Engineer: The target is a helix-turn-helix protein from Cyanophyceae, possibly just one domain of it: MKFVQVKRVVEKIKDFPELGERIRQARERDGRPLTIICKECGVSRSYWYQLENENLLAPATEGIIRKIENFLGVDLGVNFND

The starting binder is a nanobody: EVQLLESGGGEVQPGGSLRLSCAASGSSFNVQNNSWYRQAPGKQREWVSTIDKNGRTFYAESVKGRFTISRDNAKNTLYLQMSSLRAEDTAVYYCARYVRRGRGFPDIEQYWGQGTLVTVKP

The two are predicted to dock like this:
Amino acid sequence: MKFVQVKRVVEKIKDFPELGERIRQARERDGRPLTIICKECGVSRSYWYQLENENLLAPATEGIIRKIENFLGVDLGVNFND
Amino acid sequence: EVQLLESGGGEVQPGGSLRLSCAASGSSFNVQNNSWYRQAPGKQREWVSTIDKNGRTFYAESVKGRFTISRDNAKNTLYLQMSSLRAEDTAVYYCARYVRRGRGFPDIEQYWGQGTLVTVKP
């Protein structure tokens, strides 16, 4: 019996209540100016404010969240396992 | 738990230099960053400089090239070397330490010193 395997990639989108407020608190407790934090995380100040205010037009990528966590030294509680 | 004590402030002529120290007592584990701030009379506290856990240094534009932040982990002490001082540098200087306490959120505690006065004479 012959067959062809076909793969589909499925993206998972999950809601994280209060994540914007957690990002704001992490930024404020870090104490460095927002311009420095944004540069090191690879995002614009406008995008950062959209994160904090939960006004993004599209879901944030996990990669951006991990950059923020790594630079600010915090765990933002973004977990897709379960 | 963590207590911070600044020293090294004083009066200096314009163009002079001072070295501020911030001695910490208590645990030095899980320090995320160490920072200097300053507050001039009648103004809000402003950020001056940070050294992060990886040793990277950051400076406010107003002090770049004139101030150098450093630390001595063996002595649990943070430093601010100030050079080419100007009248606008007159302020009470504070050190701050941000410490990660665990793995939850928010899990960073902020500790402040009492401040040391730097006066640059006109």
């Amino acid at each position: 019996m012959k067959f062809v395997q076909v793969k589909r990639v499925v993206e998972k989108i999950k809601d994280f209540p209060e994540l914007g407020e957690r990002i704001r608190q992490a930024r404020e407790r870090d104490g460095r100016p927002l311009t420095i934090i944004c540069k090191e995380c690879g995002v614009s100040r406008s995008y950062w404010y959209q994160l904090e205010n939960e006004n993004l037009l599209a879901p944030a990528t996990e990669g951006i969240i991990r950059k923020i966590e790594n630079f600010l030294g915090v765990d933002l509680g973004v977990n897709f396992n379960d | 738990e963590v207590q911070l004590l600044e020293s090294g402030g004083g009066e200096v002529q314009p163009g002079g230099s001072l070295r501020l120290s911030c001695a910490a007592s208590g645990s030095s584990f899980n320090v995320q960053n160490n920072s200097w701030y300053r507050q001039a009379p009648g103004k809000q506290r402003e950020w001056v400089s940070t050294i992060d856990k990886n040793g990277r240094t950051f400076y406010a534009e107003s002090v770049k090239g004139r101030f150098t932040i450093s630390r001595d982990n063996a002595k649990n002490t943070l430093y601010l070397q100030m050079s080419s001082l100007r009248a606008e540098d007159t302020a009470v200087y504070y050190c701050a330490r941000y410490v990660r306490r665990g793995r939850g959120f928010p899990d960073i505690e902020q500790y402040w010193g009492q401040g040391t006065l730097v006066t640059v004479k006109p």

Where does it sit?

Analyst: The site spans the target's helical residues R29, D30, I36, E40 and N70 to L72, plus loop residues G31 to P33, G73 to D75 and G77. Numbering is sequential along each chain, not an antibody scheme. Every structure and outcome here is computed, not measured.

Engineer: The binder's F105, in CDR3, rests against target R22, Q25, A26 and V74. What would you expect F105E to do to binding?

Analyst: Probably weaken it. No reliable pose emerges, but glutamate may replace the ring's broad packing poorly.

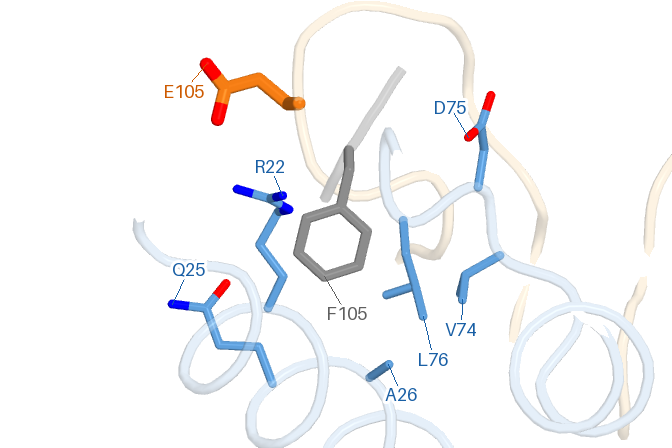
F105E overlaid on the earlier pose near target R22, Q25, A26 and V74, with the old side chain gray, the new orange and target residues blue. Here and below, any dashes link polar atoms that lie close in one sampled model; the discussion ignores those that don't recur across predictions.

Engineer: In CDR2, F58 lies against target R32, I36, E40 and F71. Is F58Y neutral?

Analyst: No, it's predicted to be detrimental. The pose is uncertain, though the added hydroxyl may fit this partly hydrophobic patch badly.

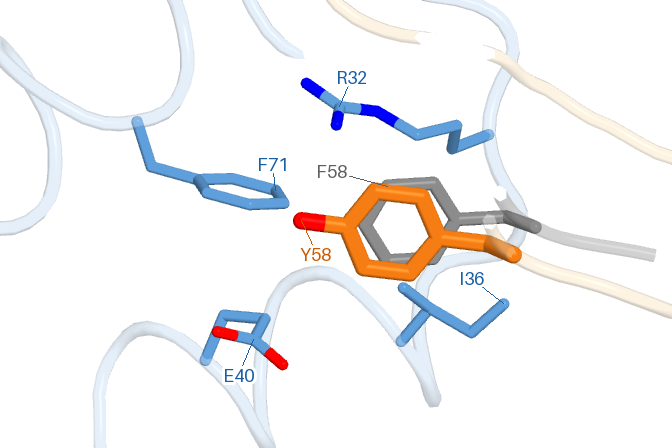
F58Y with target R32, I36, E40 and F71.

Engineer: T50 in CDR2 touches target R32. Would T50Q be expected to raise or lower binding?

Analyst: Lower it, most likely. Without a dependable pose, I can only suggest that the longer glutamine crowds that arginine.

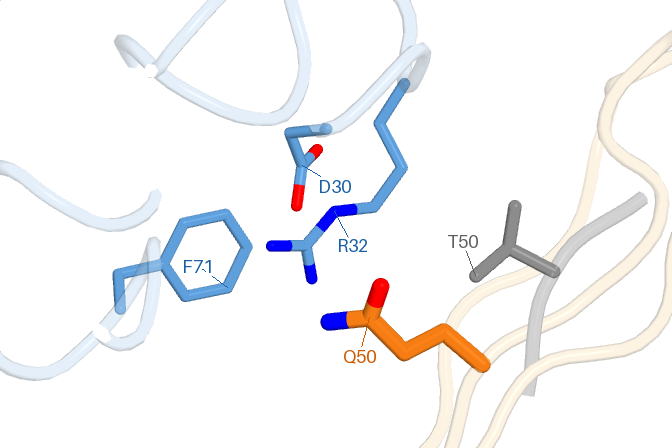
T50Q with target D30, R32 and F71.

Engineer: P106 in CDR3 leans on target R29. What do you anticipate from P106Y?

Analyst: Essentially no predicted change, so the starting design stays the baseline. Tyrosine grazes target R22 and Q25, binder F105 picks up target L76, and binder I108 trades target V74 for R29. These shifts may cancel out.

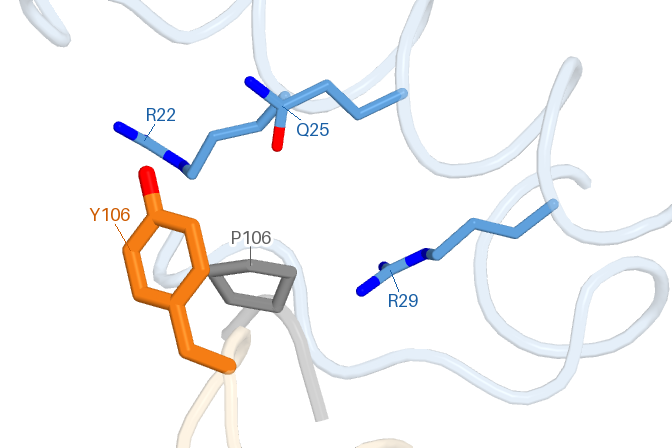
P106Y with target R22, Q25 and R29.

Engineer: R56 in CDR2 forms a salt bridge with target E40. Y98 in CDR3 contacts target R29 and D30, hydrogen-bonding to the R29 backbone. Would R56K+Y98L hurt?

Analyst: No, it's predicted to help, and becomes the baseline. Lysine keeps the bridge, while leucine only brushes target R29 and L72. Binder D107 gains target V74 and binder I108 gains target R29, while binder F105 leaves target A26 and V74. CDR3 may settle better, but neither swap can be credited alone.

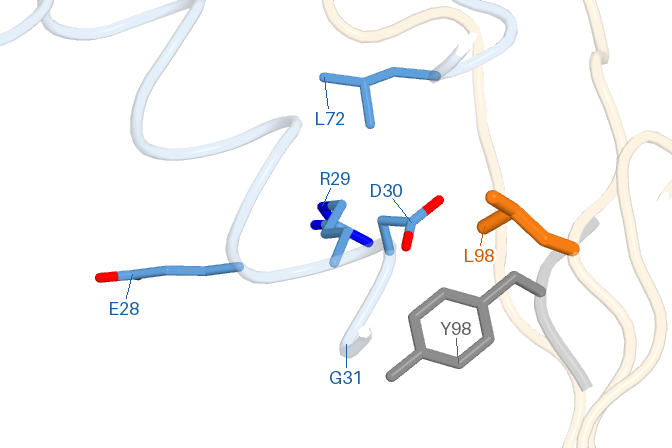
Y98L with target R29, D30 and L72.

Engineer: Binder K56 pairs with target E40, binder F58 covers the patch around target I36, and D107 in CDR3 touches target V74 and bonds to the D75 backbone. What should K56F+F58N+D107V do?

Analyst: It's predicted to weaken binding greatly. No clear pose forms. Removing a salt bridge, aromatic packing and a hydrogen-bonding side chain together could explain it.

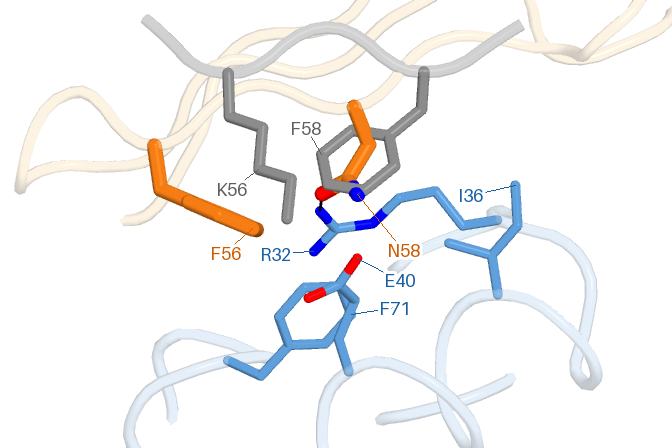
K56F+F58N with target R32, I36, E40 and F71.

Engineer: I108 in CDR3 sits against target R29 and V74. Is I108E neutral?

Analyst: No, it's predicted to be beneficial, and is carried forward. Glutamate still lies against target R29 and adds a salt bridge to it, while binder D52 gains one with target R32. Complementing those arginines plausibly helps.

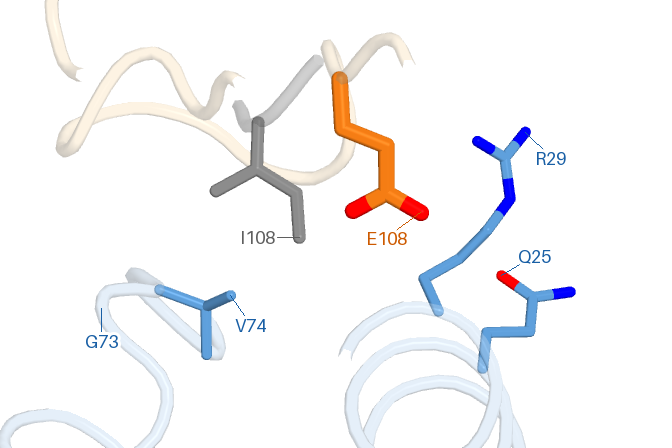
I108E with target R29 and V74.

Engineer: N33 in CDR1 hydrogen-bonds to target D30. Relative to the baseline, would N33R be expected to raise or lower binding?

Analyst: Lower it sharply, the prediction says, with no trustworthy pose. In this setting, a long positive side chain may struggle to fit between target R29 and R32.

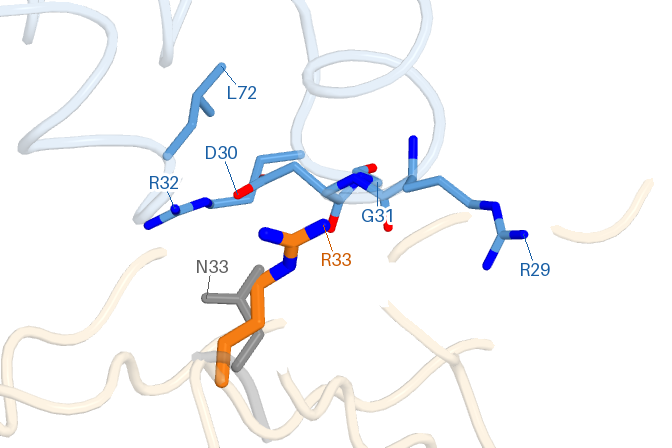
N33R overlaid on the earlier pose near target R29, D30 and R32.

Engineer: Binder E108 has its salt bridge with target R29. What do you anticipate from E108D?

Analyst: A predicted improvement, giving a new baseline. Aspartate keeps the bridge and adds a hydrogen bond from its backbone to target R29. Binder R103 gains a backbone-to-backbone bond with target D75. The shorter side chain may draw the loop closer.

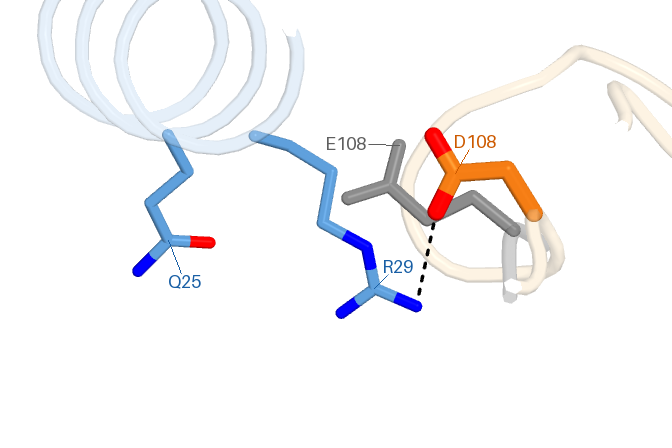
E108D with target Q25 and R29.

Engineer: Binder N33 now hydrogen-bonds to target D30 and R32, binder K56 pairs with target E40, and binder F105 touches target Q25. Would N33H+K56H+F105Y hurt?

Analyst: Yes, it's predicted to hurt badly. The pose is unresolved. Mostly uncharged histidine may lose the bridge at 56 and disturb the bonds at 33, but the swaps can't be separated.

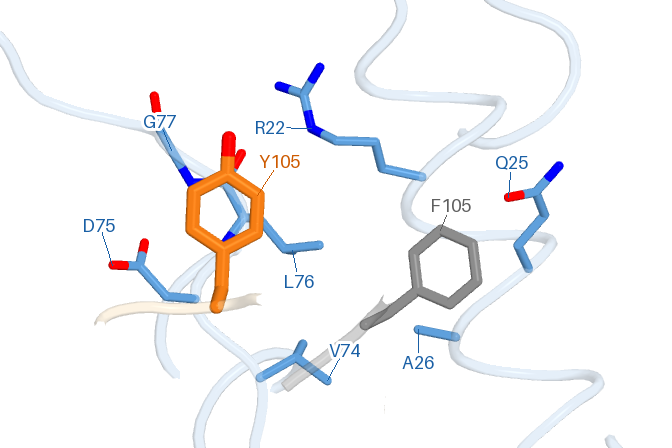
F105Y overlaid on the earlier pose near target R22, Q25 and V74.

Engineer: R103 in CDR3 rests on target D75, their backbones hydrogen-bonded. What is R103S expected to do to binding?

Analyst: Probably nothing, and the baseline stays. Serine makes no lasting contact, suggesting this one is dispensable.

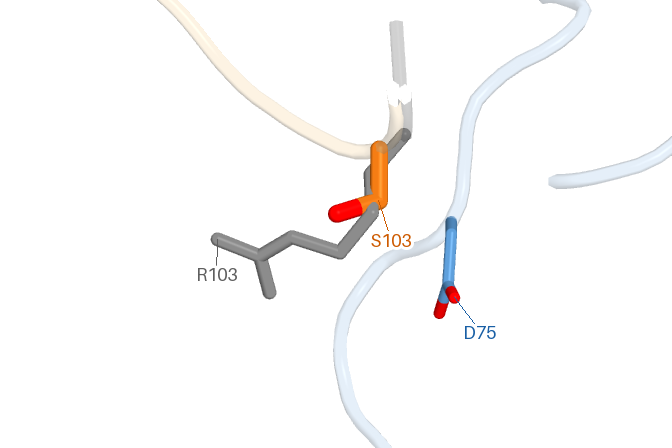
R103S with target D75.

Engineer: K53 in CDR2 bonds to the target's N70 backbone. In CDR3, R100 bonds to the backbone of target L72 and G73, and G104 grazes that G73. Is K53S+R100Y+G104Y neutral?

Analyst: No, it's predicted to be very detrimental. Serine loses contact, binder Y100 lies on target G73 and V74, and binder Y104 meets target R22, L76 and G77, taking over the target D75 backbone bond from binder R103. The added packing seemingly can't repay the lost hydrogen bonds.

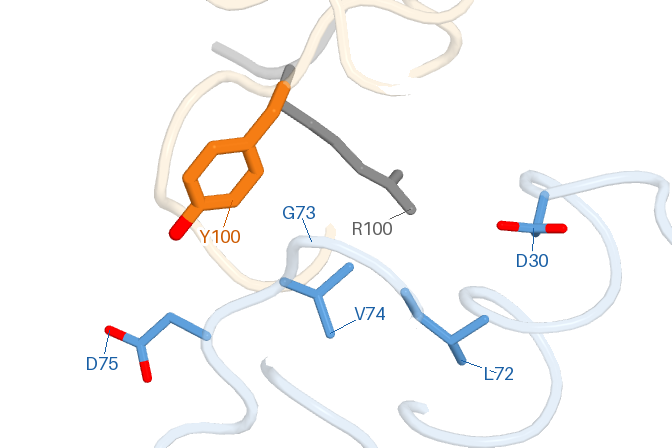
R100Y with target L72, G73 and V74.

Engineer: With D108 in the baseline, binder N33 bonds to target R32 and to both the side chain and backbone of D30. Is N33R now predicted to raise or lower binding?

Analyst: Lower it steeply, most likely. Again no settled pose appears, perhaps because arginine disrupts that compact network without finding an alternative.

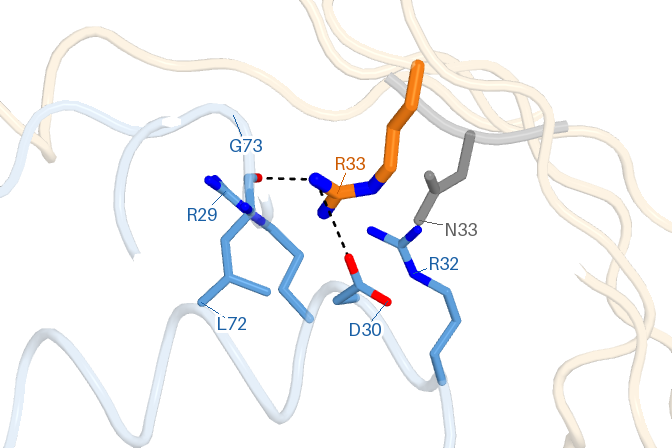
N33R with target R29, D30 and R32.

Engineer: Q32 in CDR1 bonds to the target's F71 backbone, binder F58 covers its usual patch, and binder G104 skims target G73. What do you anticipate from Q32T+F58Y+G104S?

Analyst: A large predicted decline. Threonine only brushes target L72 and G73, serine grazes target D75, and tyrosine keeps phenylalanine's partners. Binder R100 lets go of target G73. The lost bonds to the target's backbone may add to the cost of F58Y.

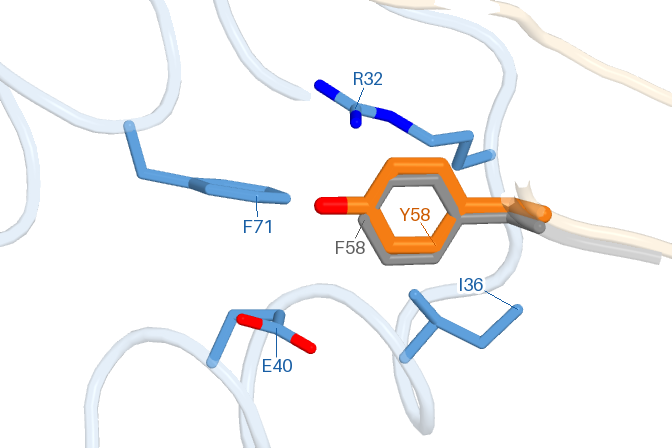
F58Y with target R32, I36, E40 and F71.

Engineer: Binder N33 holds target D30 and R32, and binder F105 touches target Q25. Would N33R+F105P hurt?

Analyst: Yes, it's predicted to hurt a great deal. There is no reliable pose to interpret, though the result resembles N33R alone.

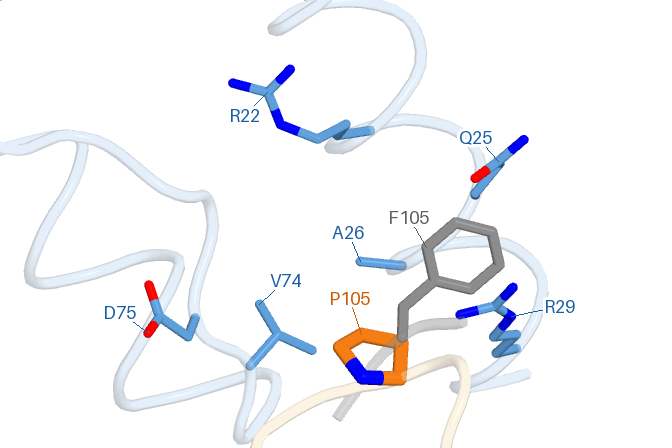
F105P with target R22, Q25 and V74.

Engineer: What would you expect from F105P alone, replacing that ring on target Q25?

Analyst: No real change in predicted binding, so it isn't kept. Proline skims target R22. Binder R103 loses its bond to target D75 and binder D108 its bridge to target R29, and the contacts don't explain why that is tolerated. The ring, already less engaged than at the start, seems expendable, which points to N33R in the previous trial.

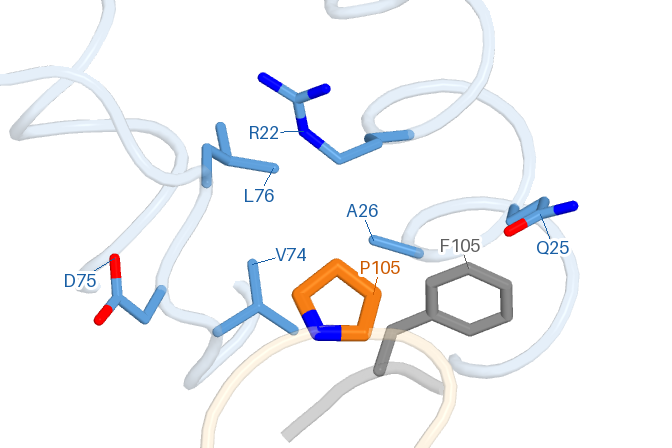
F105P with target R22, Q25 and D75.

Engineer: S28 in CDR1 has no stable contact, binder F58 sits on its patch, and binder D108 holds target R29. Is S28T+F58Y+D108E neutral?

Analyst: No, it's expected to be detrimental. Threonine stays unengaged, tyrosine keeps the same neighbors, and glutamate loses steady contact. Binder K53 and R103 lose their bonds to target N70 and D75, respectively. That fits the earlier preferences for F58 and D108.

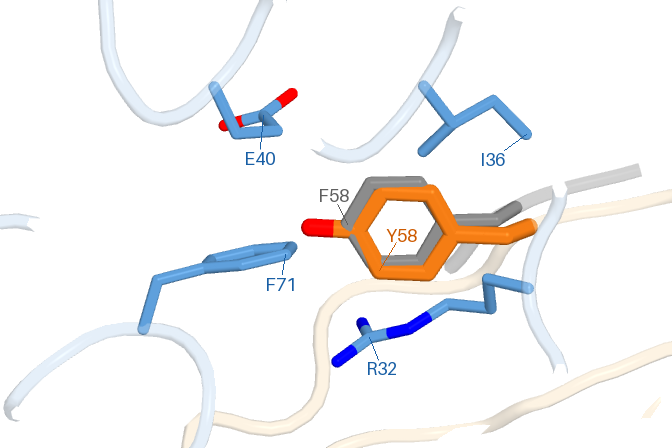
F58Y with target R32, I36, E40 and F71.

Engineer: N54 in CDR2 has no regular partner on the target. Would N54Y be expected to raise or lower binding?

Analyst: Neither, most likely, so the baseline holds. Tyrosine bonds to the target's N70 backbone as binder K53 releases it, apparently an even exchange.

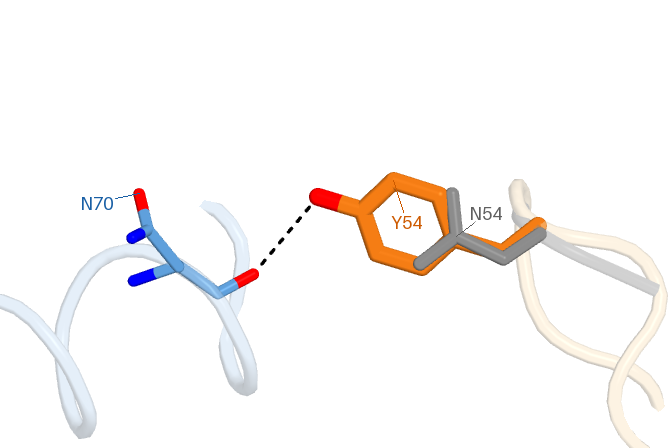
N54Y with target N70.

Engineer: Binder N33 bonds to target D30 and R32, binder F105 touches target Q25, and binder P106 now has no steady partner. What do you anticipate from N33R+F105P+P106G?

Analyst: A predicted improvement, and it becomes the baseline. The pose shifts. Binder R33 forms a salt bridge with target D30 and bonds to the L72 backbone, despite the like charges of target R29 and R32 nearby. Proline rests on target G77, and glycine pairs backbones with target D75.

Framework Y37 gains bonds to the backbone of target R29 and D30, and binder Q32 moves from target F71 to G73. Binder D52 loses its bridge to target R32, and binder R100 its bond to target G73.

Only P106G separates this from the much poorer N33R+F105P. Glycine's flexibility may permit a pose that accommodates arginine, though P106G alone is untested.

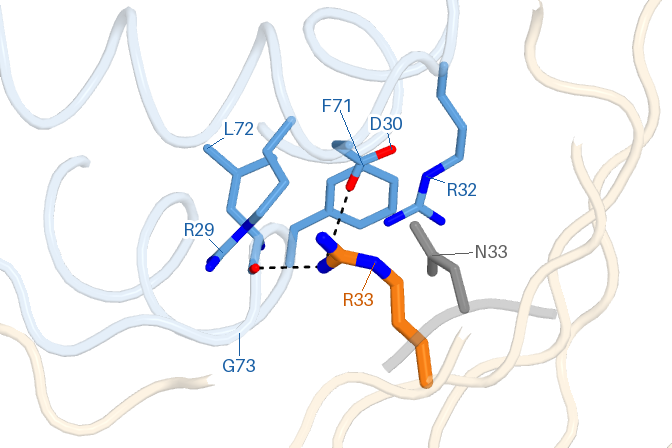
N33R with target R29, D30, R32 and L72.

Engineer: Which design is best overall?

Analyst: The one carrying N33R+R56K+Y98L+F105P+P106G+I108D: EVQLLESGGGEVQPGGSLRLSCAASGSSFNVQRNSWYRQAPGKQREWVSTIDKNGKTFYAESVKGRFTISRDNAKNTLYLQMSSLRAEDTAVYYCARLVRRGRGPGDDEQYWGQGTLVTVKP

It is predicted to bind far better than the start, with moderate confidence in the modelled interface.

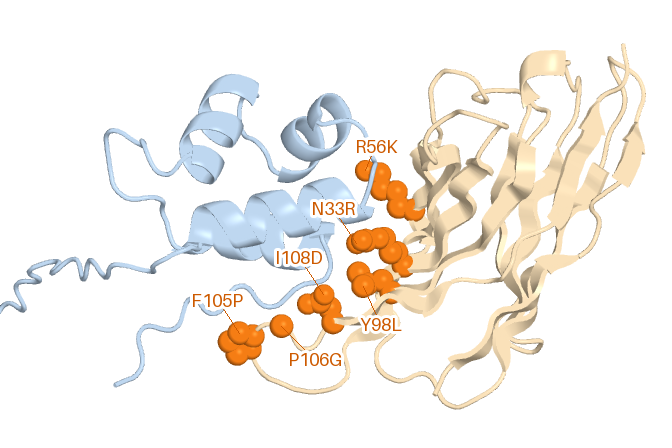
The final complex, with the target pale blue, the binder pale orange and side chains that differ from the start as orange spheres.

Engineer: So what does this target want from a binder?

Analyst: The predictions favor phenylalanine at binder 58, which packs with framework W47 and the small T50 around target R32. They favor complementary charges: aspartate at 108 for target R29, lysine at 56 for target E40, and arginine at 100, which ends up paired with target D75. Binder 33 does well as asparagine, while arginine there is favored only alongside P105 and G106, where CDR3 bonds to the target's D75 backbone.

Binder 54 and 103 tolerate the swaps tried. The predictions argue against tyrosine at 58, glutamine at 50, glutamate at 105 and arginine at 33 on its own, and against combinations that give up hydrogen bonds to the target's N70 to G73 backbone for little in return.